# Mutating a minibinder against a putative DNA glycosylase

The target was a putative 3-methyladenine DNA glycosylase from Bdellovibrionales.

Target sequence: MSIIPQDFYFEDTTSVAKSLLGKTLHIKTTGQEQLARIVEVEAYLGIQDPACHTFGGRQTPRVKSMYLSGGHSYVYMIYGMYNCLNIVTRTEEHPEAILIRAVEPLPLSATFNKSMLVSNGPGKLCRHYEITKEHDGVALWRKNSPLYLSDDGLNIPKSQIVSKPRIGVDYAGEAAEWPLRFYIANSKFVSKK

Starting binder: NEEEDRALVMRFLPKFKELSETLDGPEGQYHRDKYEELKDLLENGTLDEQMDFISDVHPRPQD

Co-folded model of the target and the binder:
Amino acid sequence: MSIIPQDFYFEDTTSVAKSLLGKTLHIKTTGQEQLARIVEVEAYLGIQDPACHTFGGRQTPRVKSMYLSGGHSYVYMIYGMYNCLNIVTRTEEHPEAILIRAVEPLPLSATFNKSMLVSNGPGKLCRHYEITKEHDGVALWRKNSPLYLSDDGLNIPKSQIVSKPRIGVDYAGEAAEWPLRFYIANSKFVSKK
Amino acid sequence: NEEEDRALVMRFLPKFKELSETLDGPEGQYHRDKYEELKDLLENGTLDEQMDFISDVHPRPQD
């Protein structure tokens, strides 16, 4: 298991999004380290993407972390009510990001139980792992960060990666139909298939 | 716990209504649709379905 280096996040946002599937998120928000496997993500393509927070070059204090270099988190609160975790990609000139929609807690119990479905949705996973705005703008390639990613060698075959439209972005017109949501076909933790 | 979950869900309804009335164009319509969907889920859906629904709402920032 090795920490994912920062340059992994500099690549094309859609390519990074697919490569994140199966990677391990290390979560140190509650005083002990918890591990979760990323199983569902969405790509947000920045200035040209009507579904993205930086559409049209929007640069307000709330979206400031989107303009960091790749490998930083962007955590925002919806309506002051719950949080969403994003991973910034590319460079400061390309304010693009990947929403983490669902993760699978690790290690898994031998027997599946529906009560284990605590992280099968972007708001749900942040509530479960206590990911808040305090975790905005952190470097995901540093082991001493409250959040970081690692690669344990699990390889997700291309045939198991499903591409679908993003969820909850109907305001984005035709962009709402772009196939920028990716998930592991056989995961029980995917929020919506 | 269920009490906290129900309270959270109930906070979304007036927020959707407010934004449906104050925002123009597609963003206003988005919030109108979310308002009607949540009203239906409050009447006809389970708490789990309501929690899944609000977990998927991620509009653009309003500031």

Nothing here was measured: every structure and every effect on binding is a prediction.

## 1. E27D

E27D, in binder helix 2, was predicted to improve binding. Both the glutamate and the shorter aspartate only grazed target Tyr171, so local contacts did not explain the gain. Elsewhere, the backbone of binder Arg60 gained a hydrogen bond to that tyrosine. This mutant became the parent.

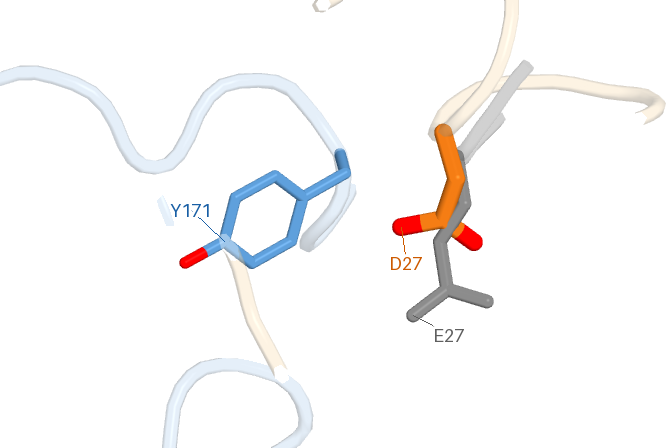
E27D beside target Tyr171, with the old side chain gray, the new one orange and the target blue. These views use one predicted model apiece and draw its polar contacts as dashes; the text counts only contacts that most of the models share.

## 2. L19R

L19R, in helix 1, left computed binding about the same, and the parent was kept. Arginine lay against target Tyr79 as leucine had, suggesting that its aliphatic stem could stand in for a hydrophobic side chain.

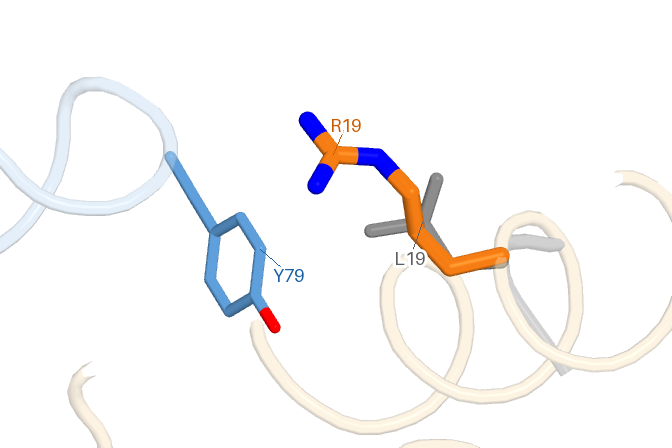
L19R beside target Tyr79.

## 3. R11I

The helix 1 mutation R11I caused a large predicted loss and was discarded. Arginine had rested against target Met81, which the shorter, branched isoleucine may have been unable to reach. The mutant could not be placed reliably on the target, leaving the cause uncertain.

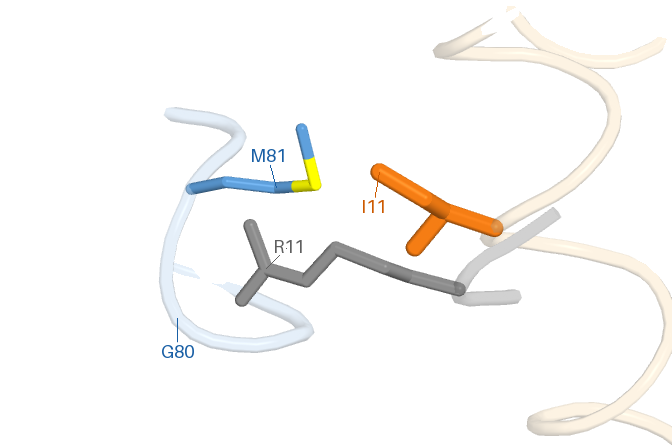
R11I with target Gly80 and Met81.

## 4. P61Y

P61Y, in the binder's C-terminal loop, gave a much poorer predicted binder and was dropped. Proline had packed against target His53, whereas tyrosine only brushed target Tyr79. Binder Asp63 also lost its backbone hydrogen bond to target Arg58 and its salt bridge to target Arg62, suggesting that the rigid proline positioned the tail.

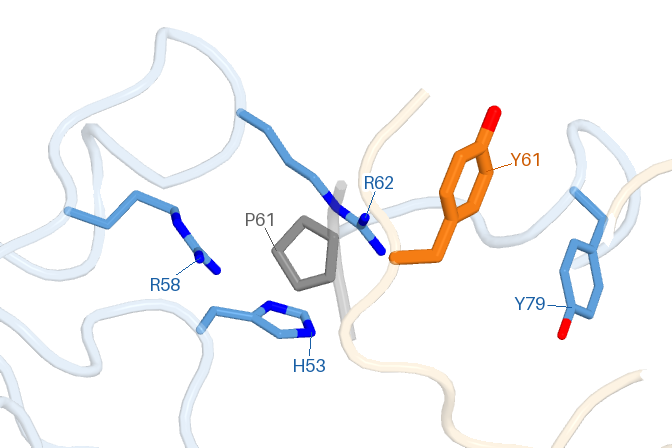
P61Y with target His53, Arg58, Arg62 and Tyr79.

## 5. P61Q

Computed binding went down with P61Q, so proline stayed. Glutamine gave up target His53 and found no stable partner. Binder Gln62 gained contacts with target Met77, Ile78 and Tyr79, perhaps softening the loss, but binder Asp63 again lost its hydrogen bond to target Arg58.

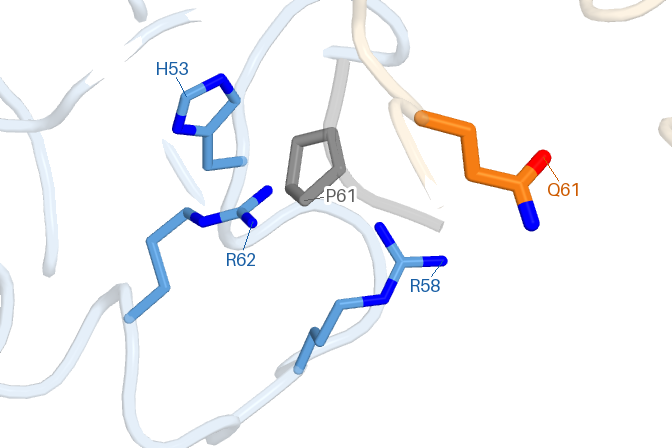
P61Q with target His53, Arg58 and Arg62.

## 6. P59D

P59D, in the same loop, was predicted to impair binding severely and was rejected. Proline had nestled against target Ile78 and Tyr79, and no dependable binding mode emerged without it. Aspartate probably loosened the loop while bringing charge to a largely nonpolar surface.

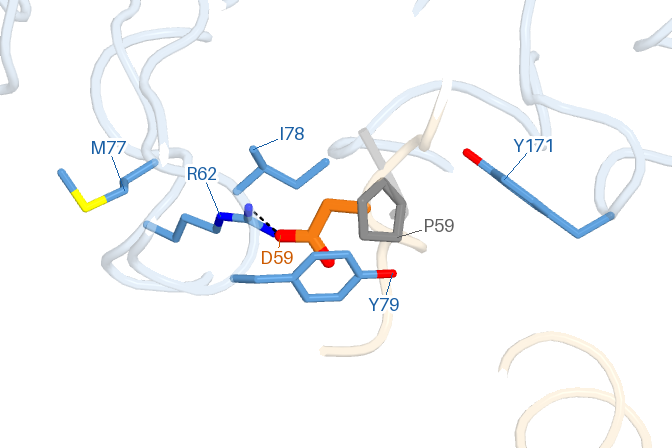
P59D with target Arg62, Met77, Ile78, Tyr79 and Tyr171.

## 7. D63P

At the binder's C-terminus, D63P produced a large predicted loss and was not kept. Aspartate had formed a salt bridge with target Arg62 and a backbone hydrogen bond to target Arg58. Proline merely skimmed Arg58, suggesting that this basic patch favored an acidic side chain.

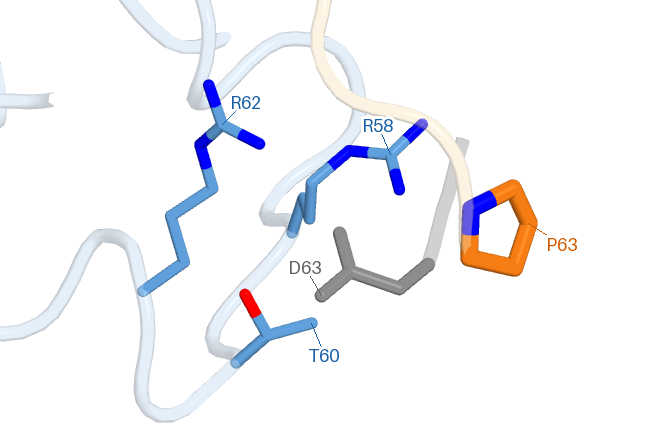
D63P with target Arg58, Thr60 and Arg62.

## 8. D56G

D56G, in helix 3, made little difference to predicted binding, and the parent stood. Glycine gave up the salt bridge to target Arg101, and binder Asp52 lost its bridge to target Lys124. A new one between binder Lys34 and target Asp170 may have compensated.

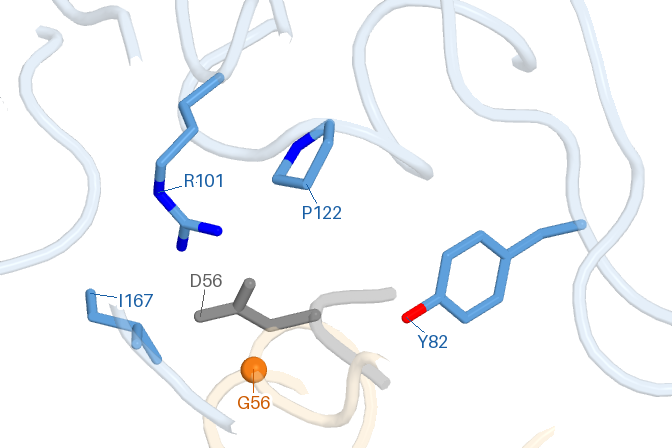
D56G with target Tyr82, Arg101, Pro122 and Ile167.

## 9. H58N

The loop mutant H58N was a better predicted binder. Asparagine kept histidine's hydrogen bonds to target Tyr44 and Tyr171, but lost the one to target Ile167 and the packing against target Ile78 and Leu99. Binder Pro61 gained contacts with target Arg58, so the smaller side chain may have let the loop settle more favorably. E27D+H58N became the parent.

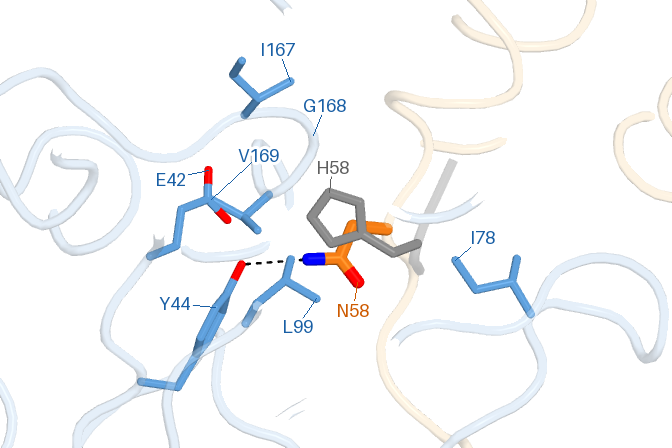
H58N among target residues including Tyr44, Ile78, Leu99 and Ile167.

## 10. M51D

Computed binding went down sharply with M51D, in helix 3, and the mutant was set aside. Methionine had made only glancing contact with target Tyr82 and Arg127, too little to explain why the mutant yielded no credible complex. Introducing a charge may have disturbed the binder's own fold.

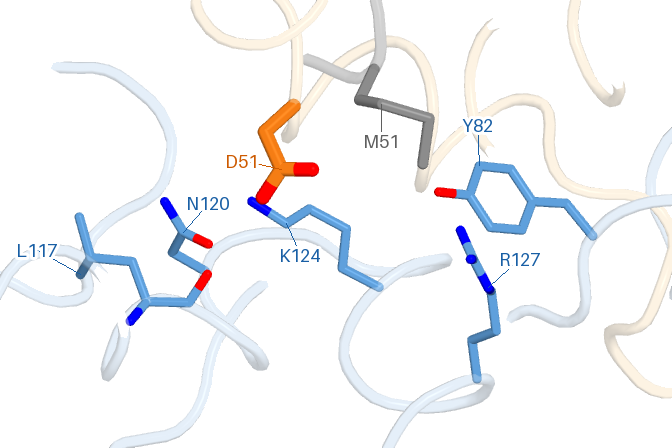
M51D laid onto the parent's pose, near target Tyr82, Lys124 and Arg127.

## 11. S55D

S55D, also in helix 3, was predicted to strengthen binding. In the parent, serine had simply leaned on target Lys124. Aspartate fitted against target Gly121, Pro122 and Gly123, and hydrogen-bonded to the backbone of Gly123 and Lys124. A target helix begins here, and its free amide groups probably suited a carboxylate. E27D+S55D+H58N became the parent.

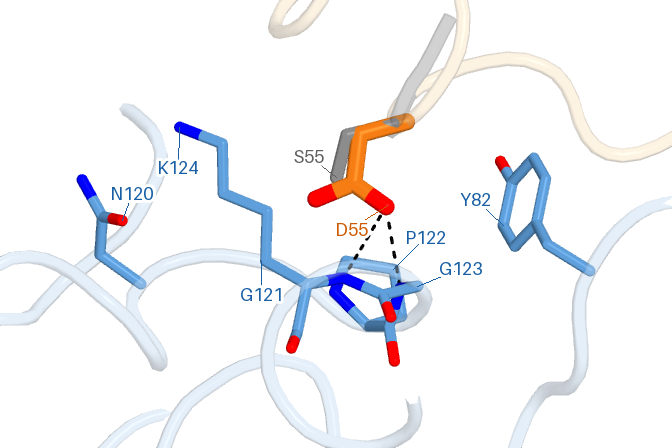
S55D with target Tyr82 and Asn120 through Lys124.

## 12. D55E

Lengthening that side chain with D55E brought no clear predicted gain or loss, so aspartate remained. Glutamate preserved the hydrogen bonds to target Gly123 and Lys124, consistent with the carboxylate being what mattered. It added a bond to target Tyr82, while binder Asp52 lost its salt bridge to target Lys124.

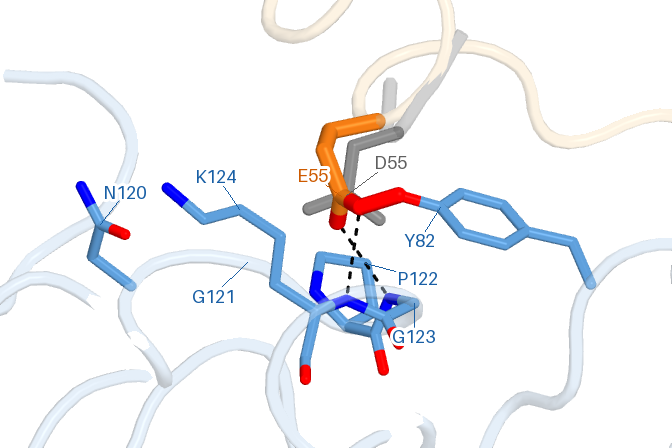
D55E with target Tyr82 and Asn120 through Lys124.

## 13. L8Q

L8Q, in helix 1, was predicted to be roughly neutral and was not adopted. Leucine's packing against target Arg127 gave way to a hydrogen bond from glutamine to the backbone of target Met81, apparently an even trade.

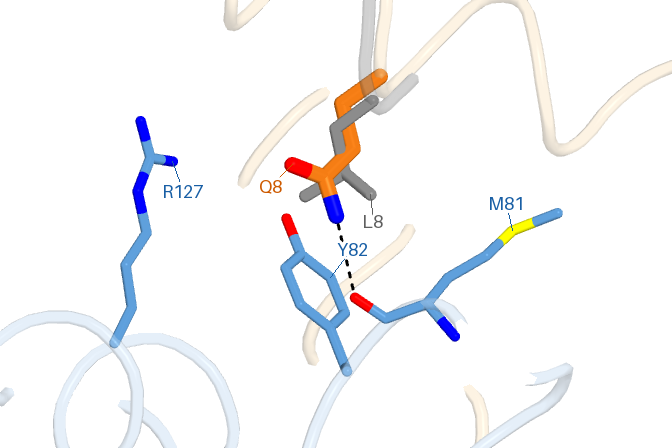
L8Q with target Met81, Tyr82 and Arg127.

## 14. D56G

In the current parent, D56G again left computed binding essentially unchanged and was not retained. Aspartate had bridged to target Arg101 and Lys192 and packed against target Ile167, whereas glycine made only faint contacts. Those salt bridges may have been worth little after the cost of shedding water.

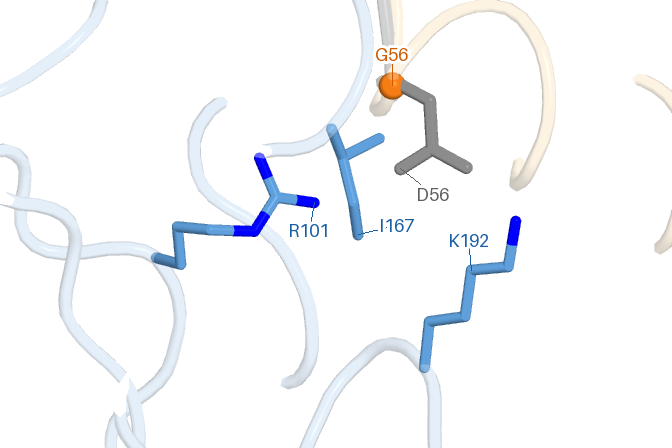
D56G with target Arg101, Ile167 and Lys192.

## 15. D27E

The reversion D27E gave a comparable predicted binder, and the parent was kept. Glutamate packed against target Tyr171, which aspartate had only grazed, while binder Pro61 traded its hydrogen bond to target Arg58 for packing against target Val63 and Tyr76. Aspartate's earlier advantage may have depended on the surrounding sequence.

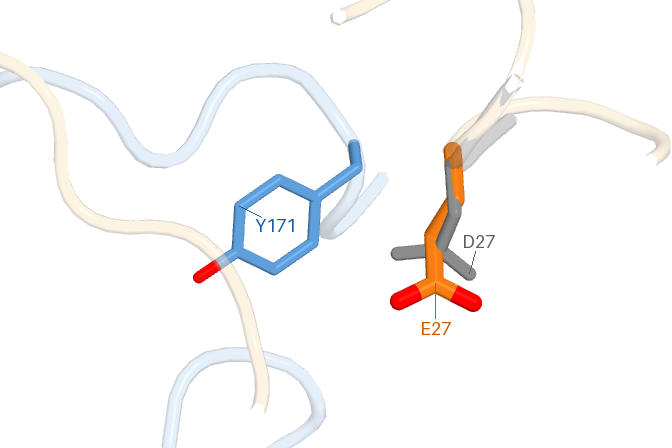
D27E beside target Tyr171.

## 16. D56H

Predicted binding held about level with D56H, which was not carried forward. Histidine lost aspartate's salt bridges but lay against target Ile167 and Lys192. As with glycine, this suggested that the position needed no negative charge.

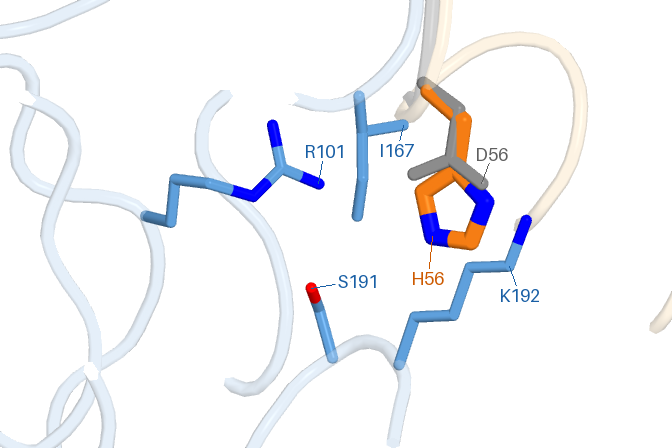
D56H with target Arg101, Ile167, Ser191 and Lys192.

## The final design and what the predictions favor

The best design was E27D+S55D+H58N, a far better predicted binder than the starting one.

Final binder: NEEEDRALVMRFLPKFKELSETLDGPDGQYHRDKYEELKDLLENGTLDEQMDFIDDVNPRPQD

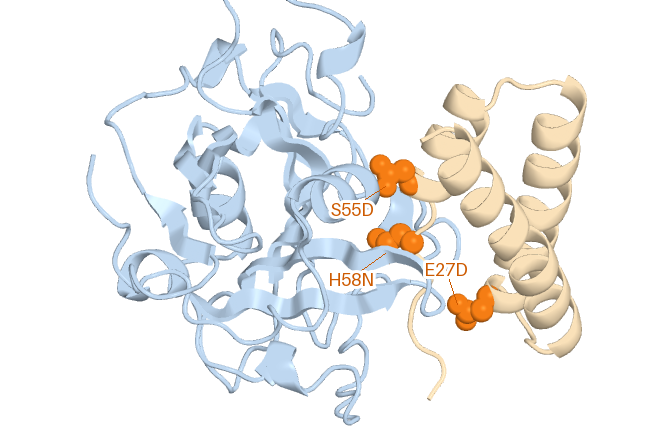
The final complex, with the target pale blue, the binder pale orange and the mutated side chains as orange spheres.

In the modelled complex, binder Phe12, Lys15, Phe16 and Leu19 gathered around target Tyr79, and binder His31 hydrogen-bonded to it. Binder Pro26 and Tyr30 covered target Tyr171. Of these binder positions, only 19 was tested.

The predictions favor a carboxylate at binder position 55, either aspartate or glutamate, facing the backbone of target Gly123 and Lys124. In the binder's C-terminal loop, they favor asparagine over histidine at 58, prolines at 59 and 61 for packing and probably rigidity, and aspartate at 63 beside target Arg58 and Arg62. Binder positions 8, 19 and 56 tolerated the replacements tried, and position 27 accepted either acid in the final background.

The changes to avoid were replacing those loop prolines, exchanging binder Asp63 for proline or Arg11 for isoleucine, and putting aspartate in place of binder Met51, even though that methionine scarcely met the target.